Designing a nanobody against a fungal EthD domain protein

The target is an EthD domain-containing protein from the fungus Exidia glandulosa HHB12029. Its sequence, which may cover just one domain, is: MVPLVKFAIFLKRKEGLSVEAFNKQYAPSSSSHSNFSWSESHAALFKRIPIAQKNLVKYVQYHINAEASAIIGTVMPIVSFDGAAIFYARSQEELLAVFRHPEYLSVVVPDEESFIDRPASQVMVGYEEVKLESVQV

The binder is a nanobody of 118 residues that starts as: QVKLEESGGGLVQAGGSLRLSCAASGSTSSIEVVGWFRQAPGKEREFVADILLSGDKTYYADSVKGRFTIYRDNYKNTVYLQMNSLKPEDTAVYYCNAYDDDEDKIYWGQGTQVTVSS

This is the structural model for those sequences.
Amino acid sequence: MVPLVKFAIFLKRKEGLSVEAFNKQYAPSSSSHSNFSWSESHAALFKRIPIAQKNLVKYVQYHINAEASAIIGTVMPIVSFDGAAIFYARSQEELLAVFRHPEYLSVVVPDEESFIDRPASQVMVGYEEVKLESVQV
Amino acid sequence: QVKLEESGGGLVQAGGSLRLSCAASGSTSSIEVVGWFRQAPGKEREFVADILLSGDKTYYADSVKGRFTIYRDNYKNTVYLQMNSLKPEDTAVYYCNAYDDDEDKIYWGQGTQVTVSS
């Protein structure tokens, strides 16, 4: 069994954007859906690209828990990223084909530039090896 | 189920204009993105334009920027592609698609032919 290739892209929010604006969920007291966040609108734009549908095995958004981060930060260093986008594919070539595709470049990149500081964001590439897994009820 | 129906294709002289329509019917409440793609004979299908329905944000292929405009009407069941300054290289079958976020599924229309004569 060949392990999946994983890209973990650690995201920095765009300069001048508040943490709240980056993470904003649409307030329940408003009937408008005009606000964008990377968790809702961005994911839909990315997932609907045909090459993403073909080549990605899993796409995960990692959302920062600010309260937990503040508590844990008193014990261990906390990274200075605002979230992560995590992608799994069967090979590095299939994963890179998504990020080189003209549709990704024309649609997803401009959307990211509205709320992500792309030059400040960093990528880890590798694979997962599970060492312990507990089944929850 | 979502059904998409394209219309508005036809024959036009270079420099002319056409407006394509993509009408959606069925269970459309989870559609988040509608787009247009095109395929010329012997070529791969290529991206033309997208509209994100939750805010009418639009995206275009470089080859059509400034000439094509994607938008939807006030009823939100029809998406249009206004094609201006048409060139012979715009000749293709144009397909709309719709992405249903709940199903994580892309629905395609049957296509409409656009032919631009020089």

The site is mostly helical. One stretch of the target runs from Glu40 to Lys54 and includes Ala44, Leu45 and the basic pair Lys47 and Arg48. Another runs from Glu103 through Val107 to Asp111, and a loop adds Asn35 and Phe36. Numbering is sequential along each chain and follows no antibody scheme.

Nothing here is measured in a laboratory: every structure and every effect is a computed prediction. Each round mutates the baseline, meaning the best design so far.

Round 1 combines D50Q in CDR2 with Y99W in CDR3. In the D50Q/Y99W variant, predicted recognition of the target is poorer. Binder Asp50 forms a salt bridge with target Arg48, though it also lies near the like-charged Glu103, and binder Tyr99 rests against target Ala44, Lys47 and Arg48. The variant cannot be placed reliably, and either the lost charge or the larger ring could be responsible.

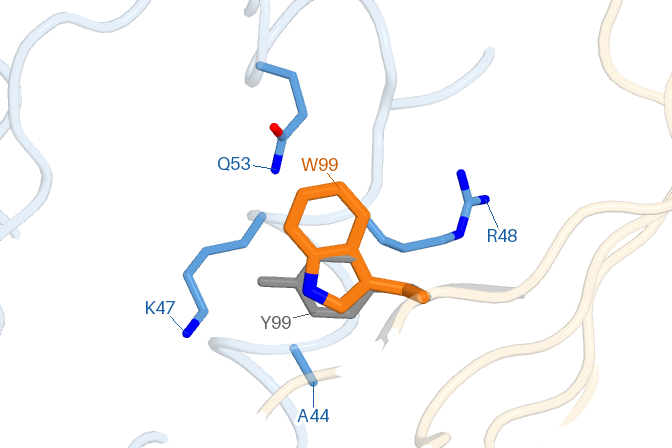
Y99W laid onto the baseline pose near target Ala44, Lys47, Arg48 and Gln53, with the old side chain gray, the new one orange and target residues blue. In every panel, a dashed line is a polar contact in that particular model; the text counts only contacts that most of the models share.

Round 2 reverses a charge in CDR3 with D104K. From what the model says, this likely diminishes binding. Binder Asp104 hydrogen-bonds to target Gln53, whereas the lysine variant has no dependable binding position. A positive charge may be unwelcome beside this basic stretch of the target.

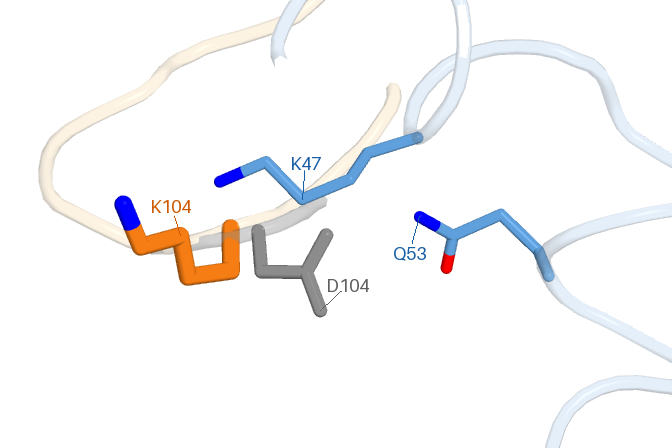
D104K laid onto the baseline pose, with target Lys47 and Gln53.

Round 3 turns to CDR2. With Y59L, the nanobody likely ranks below the baseline as a binder. Its Tyr59 lies across target Leu45, Val107, Pro110 and Asp111, and hydrogen-bonds to that aspartate. Leucine is hydrophobic but shorter and has no hydroxyl, which may explain the loss, although its contacts are too uncertain to describe.

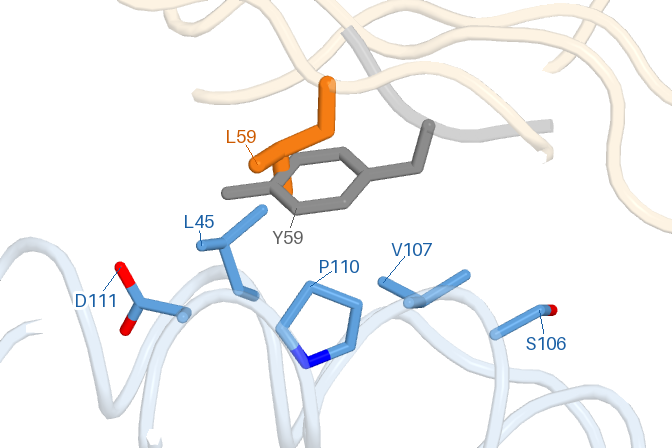
Y59L beside target Leu45, Val107, Pro110 and Asp111.

Round 4 tries Y59N at the same position. The model suggests that it leaves affinity lower than before, again without a well-defined complex. Asparagine can form hydrogen bonds but cannot cover the same surface. Together, the two substitutions suggest that tyrosine suits this patch by combining a broad ring with a polar tip.

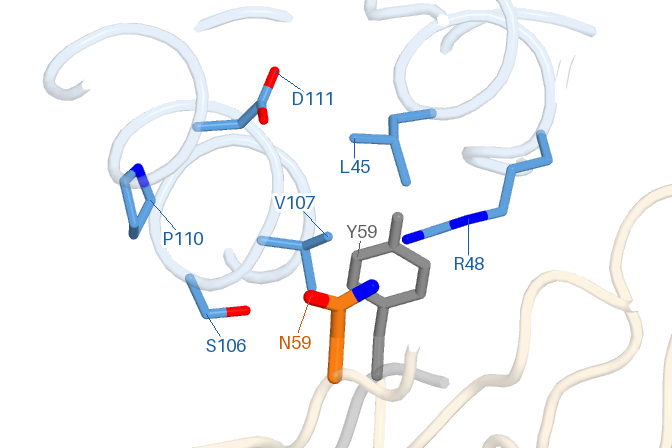
Y59N beside target Leu45, Arg48, Val107 and Asp111.

Round 5 makes N97D at the start of CDR3. The variant is predicted to be a better binder than the baseline. Binder Asn97 has no consistent partner, but aspartate, nearly identical in shape, forms a salt bridge with target Arg48. An arginine's guanidinium group can engage more than one carboxylate, so Asp97 plausibly complements the binder's Asp50. N97D is carried forward.

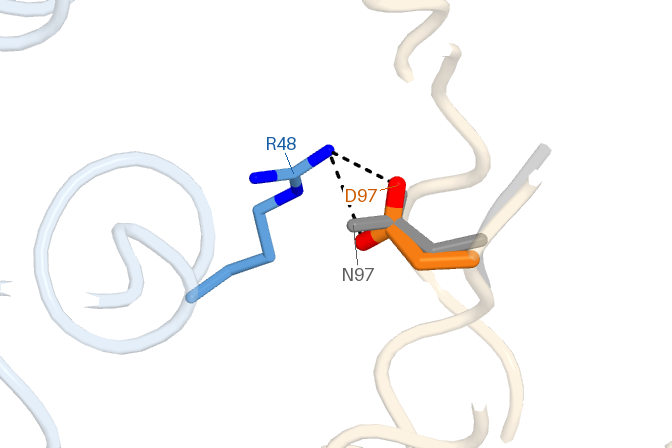
N97D beside target Arg48.

Round 6 pairs Y59W with D97E. The Y59W/D97E variant shows much poorer predicted binding. In this baseline, binder Tyr59 touches target Leu45 and Val107 while Asp97 pairs with target Arg48, but the variant settles into no reliable arrangement. Tryptophan may be too bulky, or glutamate may carry its charge too far out. The round cannot separate these possibilities.

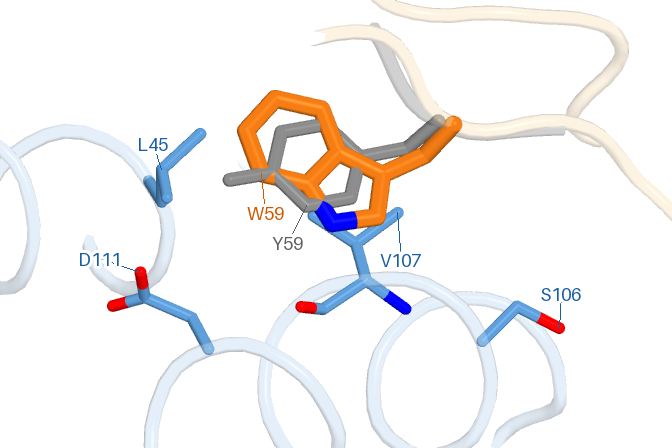
Y59W beside target Leu45, Ser106, Val107 and Asp111.

Round 7 joins K57R in CDR2 to D101P in CDR3. In the K57R/D101P variant, modelled recognition of the target is better. Arg57 keeps the salt bridge that lysine makes with target Asp111. Pro101 gives up the aspartate's bridge to target Lys47 and only grazes Glu40.

The whole nanobody also shifts. Its Glu32 gains a hydrogen bond to target Ser41, its framework Glu44 a salt bridge to target Lys54, and its Phe47 a backbone hydrogen bond to target Glu103. Binder Asp50 no longer sits close to that glutamate's like charge, while binder Phe37 and Phe47 lose packing against target Glu103 and Ser106, respectively. The gain may come from this reseating, and neither mutation can take the credit alone. Both enter the baseline.

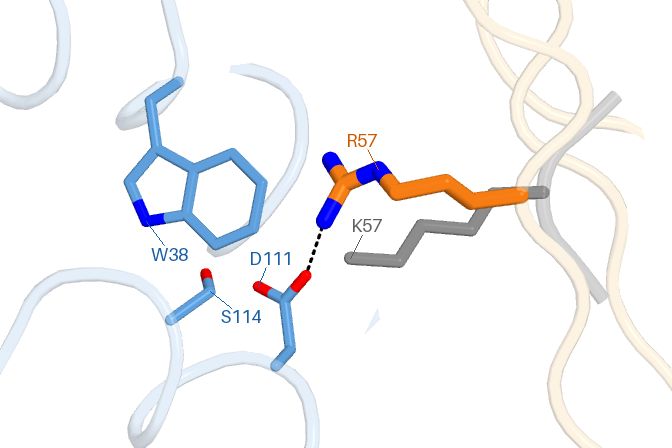
K57R beside target Trp38, Asp111 and Ser114.

Round 8 makes E32L in CDR1. From what the model says, it likely enhances binding. Binder Glu32 hydrogen-bonds to target Ser41 but sits near the negative Glu40. Leucine gives up that bond and packs against target Phe36 and Glu40, and binder Ser54 now meets Phe36 too. Trading repulsion for nonpolar contact probably outweighs the lost bond. E32L is kept.

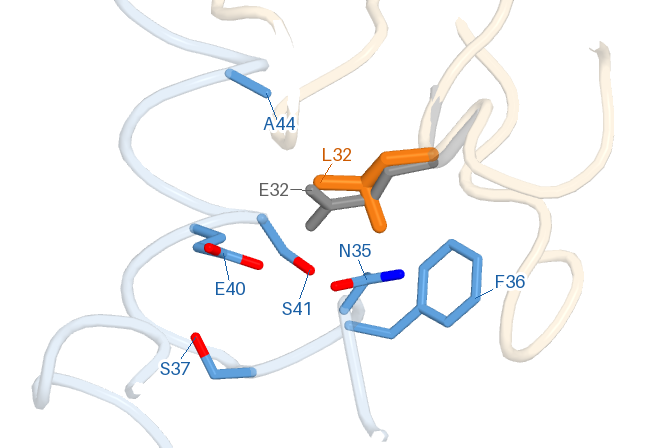
E32L beside target Phe36, Glu40, Ser41 and Ala44.

Round 9 introduces D97G. With this mutation, the nanobody likely ranks far below the baseline. Glycine cannot make the salt bridge to target Arg48, and the model no longer places the binder with confidence. Added backbone flexibility may contribute, but the result agrees with round 5 that the carboxylate matters.

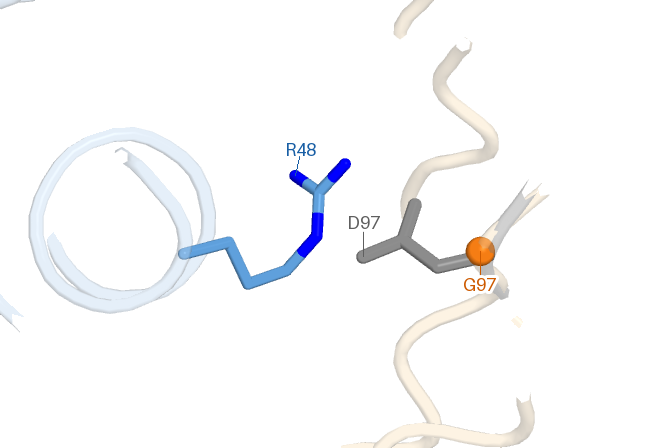
D97G laid onto the baseline pose, with target Arg48.

Round 10 combines L53S in CDR2 with D104Q in CDR3. The model suggests that L53S/D104Q leaves affinity much lower than before. Binder position 53 has no lasting target contact as either residue. Asp104, however, by now forms a salt bridge with target Lys47, which glutamine reduces to a hydrogen bond. The binder shifts: its Asp50 and Leu52 lose target Leu45, its Phe47 stops packing against target Glu103, and its Glu46 comes near that like charge.

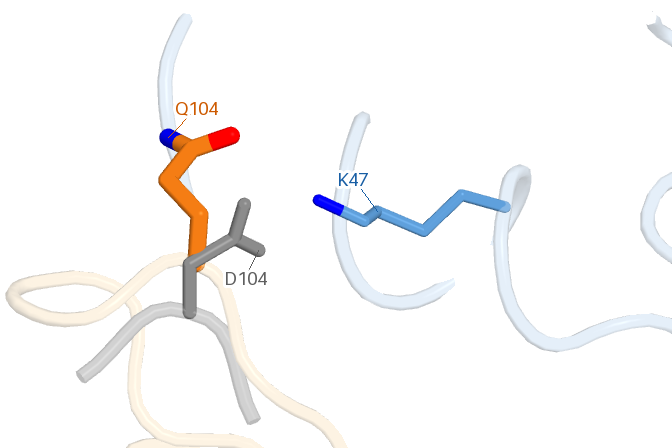
D104Q beside target Lys47.

Round 11 tests L53S alone. This variant is predicted to be about as good a binder as the baseline, and it is not kept. Serine, like leucine, makes no steady contact, although binder Pro101 now rests against target Glu40. This points to D104Q as the likely cause of the loss in round 10, unless the two mutations do harm only together.

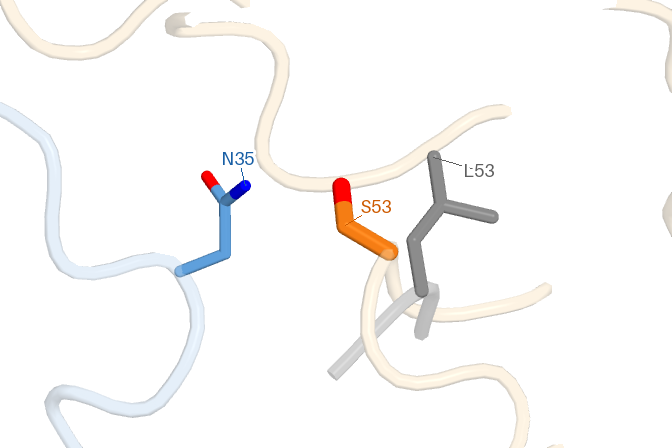
L53S with target Asn35.

Round 12 returns to CDR1 with L32F. The variant shows much poorer binding in the prediction. Where leucine touches target Phe36 and Glu40, phenylalanine lies against Glu40, Ser41 and Ala44. Binder Ser54 also loses target Phe36, and binder Glu44 its packing against target Lys54. The rigid ring seems to fit this corner differently, at the expense of contact with the target loop.

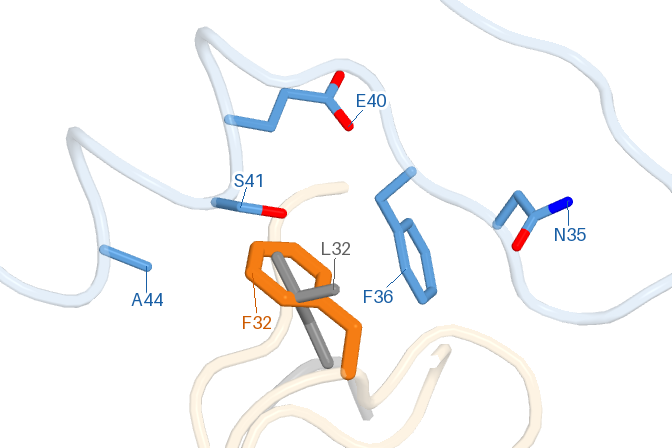
L32F with target Phe36, Glu40, Ser41 and Ala44.

Round 13 makes I106Q in CDR3. In this variant, predicted recognition of the target is intact. Isoleucine leans on target Arg48, whereas glutamine hydrogen-bonds to target Gln53, as binder Arg45 now does too. The polar contacts appear to compensate for the lost packing, and the baseline stands.

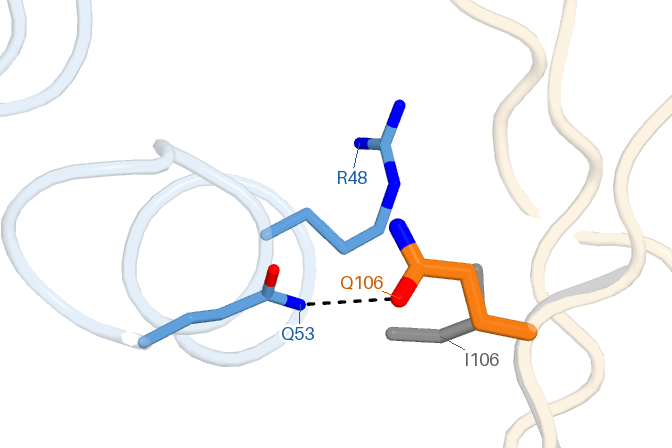
I106Q with target Arg48 and Gln53.

Round 14 makes S54H in CDR2. From what the model says, it likely has little or no effect on binding. Serine touches target Phe36, while histidine only brushes target Ser34. The serine's contact therefore seems dispensable, and the mutation is not carried forward.

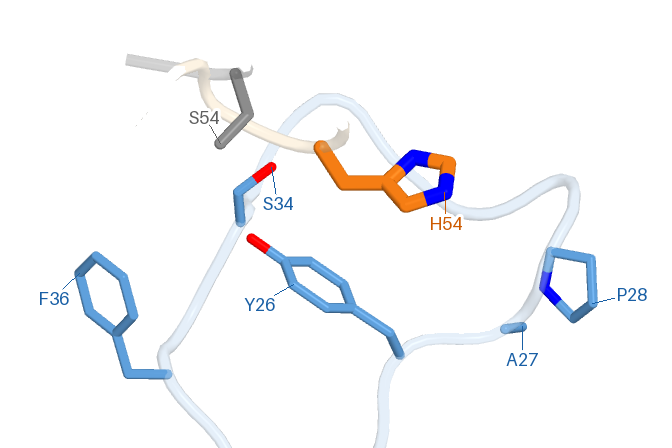
S54H with target Tyr26, Pro28, Ser34 and Phe36.

Round 15 tries L32W. With tryptophan here, the nanobody likely ranks below the baseline as a binder. Tryptophan touches target Phe36 and Glu40 just as leucine does, so the contacts do not explain the drop. The smaller phenylalanine fares worse still, which suggests that shape matters more than size alone.

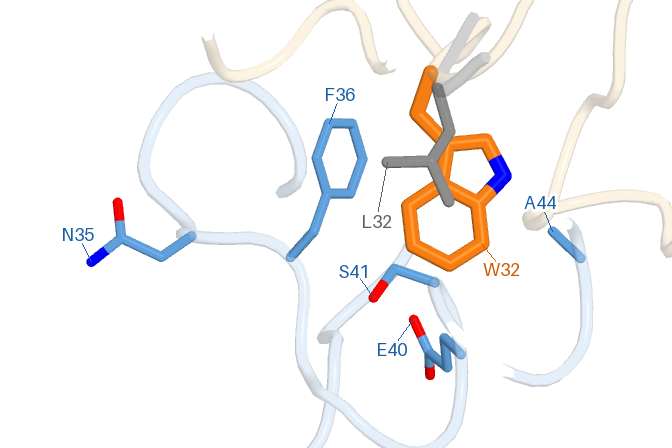
L32W with target Phe36, Glu40, Ser41 and Ala44.

Round 16 makes D102Q in CDR3. The variant shows essentially unchanged predicted binding. Binder Asp102 only skims target Asn35, and glutamine finds no regular partner, so this charge probably contributes little. The baseline stays as it is.

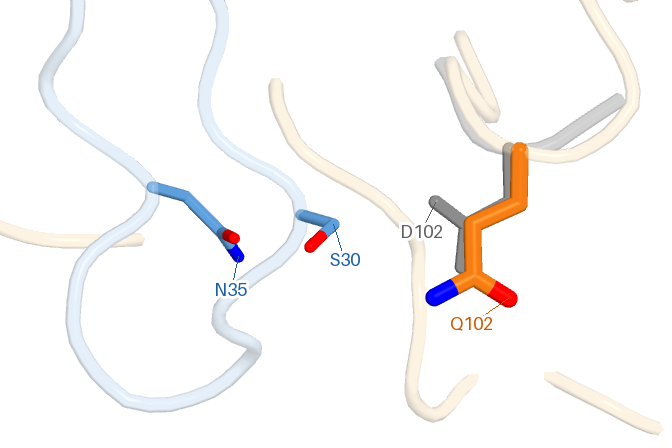
D102Q with target Ser30 and Asn35.

The best design overall comes from round 8 and carries E32L/K57R/N97D/D101P. It is predicted to bind far better than the starting nanobody, with moderate confidence in the modelled interface. Its sequence is: QVKLEESGGGLVQAGGSLRLSCAASGSTSSILVVGWFRQAPGKEREFVADILLSGDRTYYADSVKGRFTIYRDNYKNTVYLQMNSLKPEDTAVYYCDAYDPDEDKIYWGQGTQVTVSS

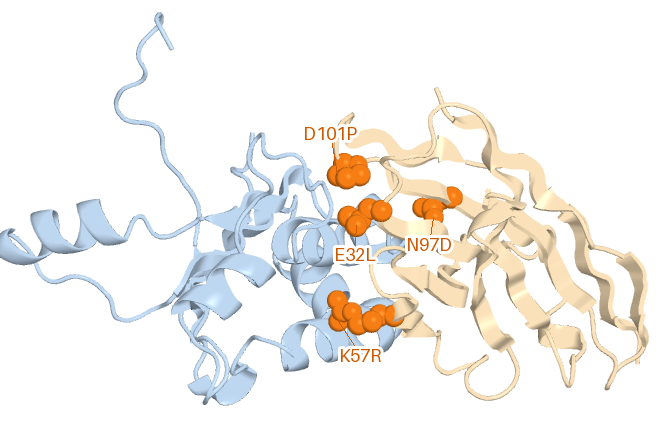
The final complex, with the target pale blue, the binder pale orange and the side chains that differ from the start as orange spheres.

The predictions favor a binder that meets the target's basic stretch with acidic side chains: aspartates at 50 and 97 for target Arg48, aspartate at 104 for target Lys47, and glutamate at 44 for target Lys54. The evidence is most direct for Asp97, while Glu44 is supported only by its modelled contact. Around these charges, binder Val33, Phe37, Phe47, Leu52 and Tyr99 supply packing.

The predictions also favor tyrosine at 59, spanning target Leu45, Val107 and Asp111, and leucine at 32, against target Phe36 and Glu40. Binder Arg57, which pairs with target Asp111, is favored together with Pro101. Binder positions 53, 54, 102 and 106 tolerate the substitutions tried. The changes to avoid are an acid or a large aromatic ring at 32, a smaller replacement for Tyr59, and loss of the negative charges facing target Lys47 and Arg48.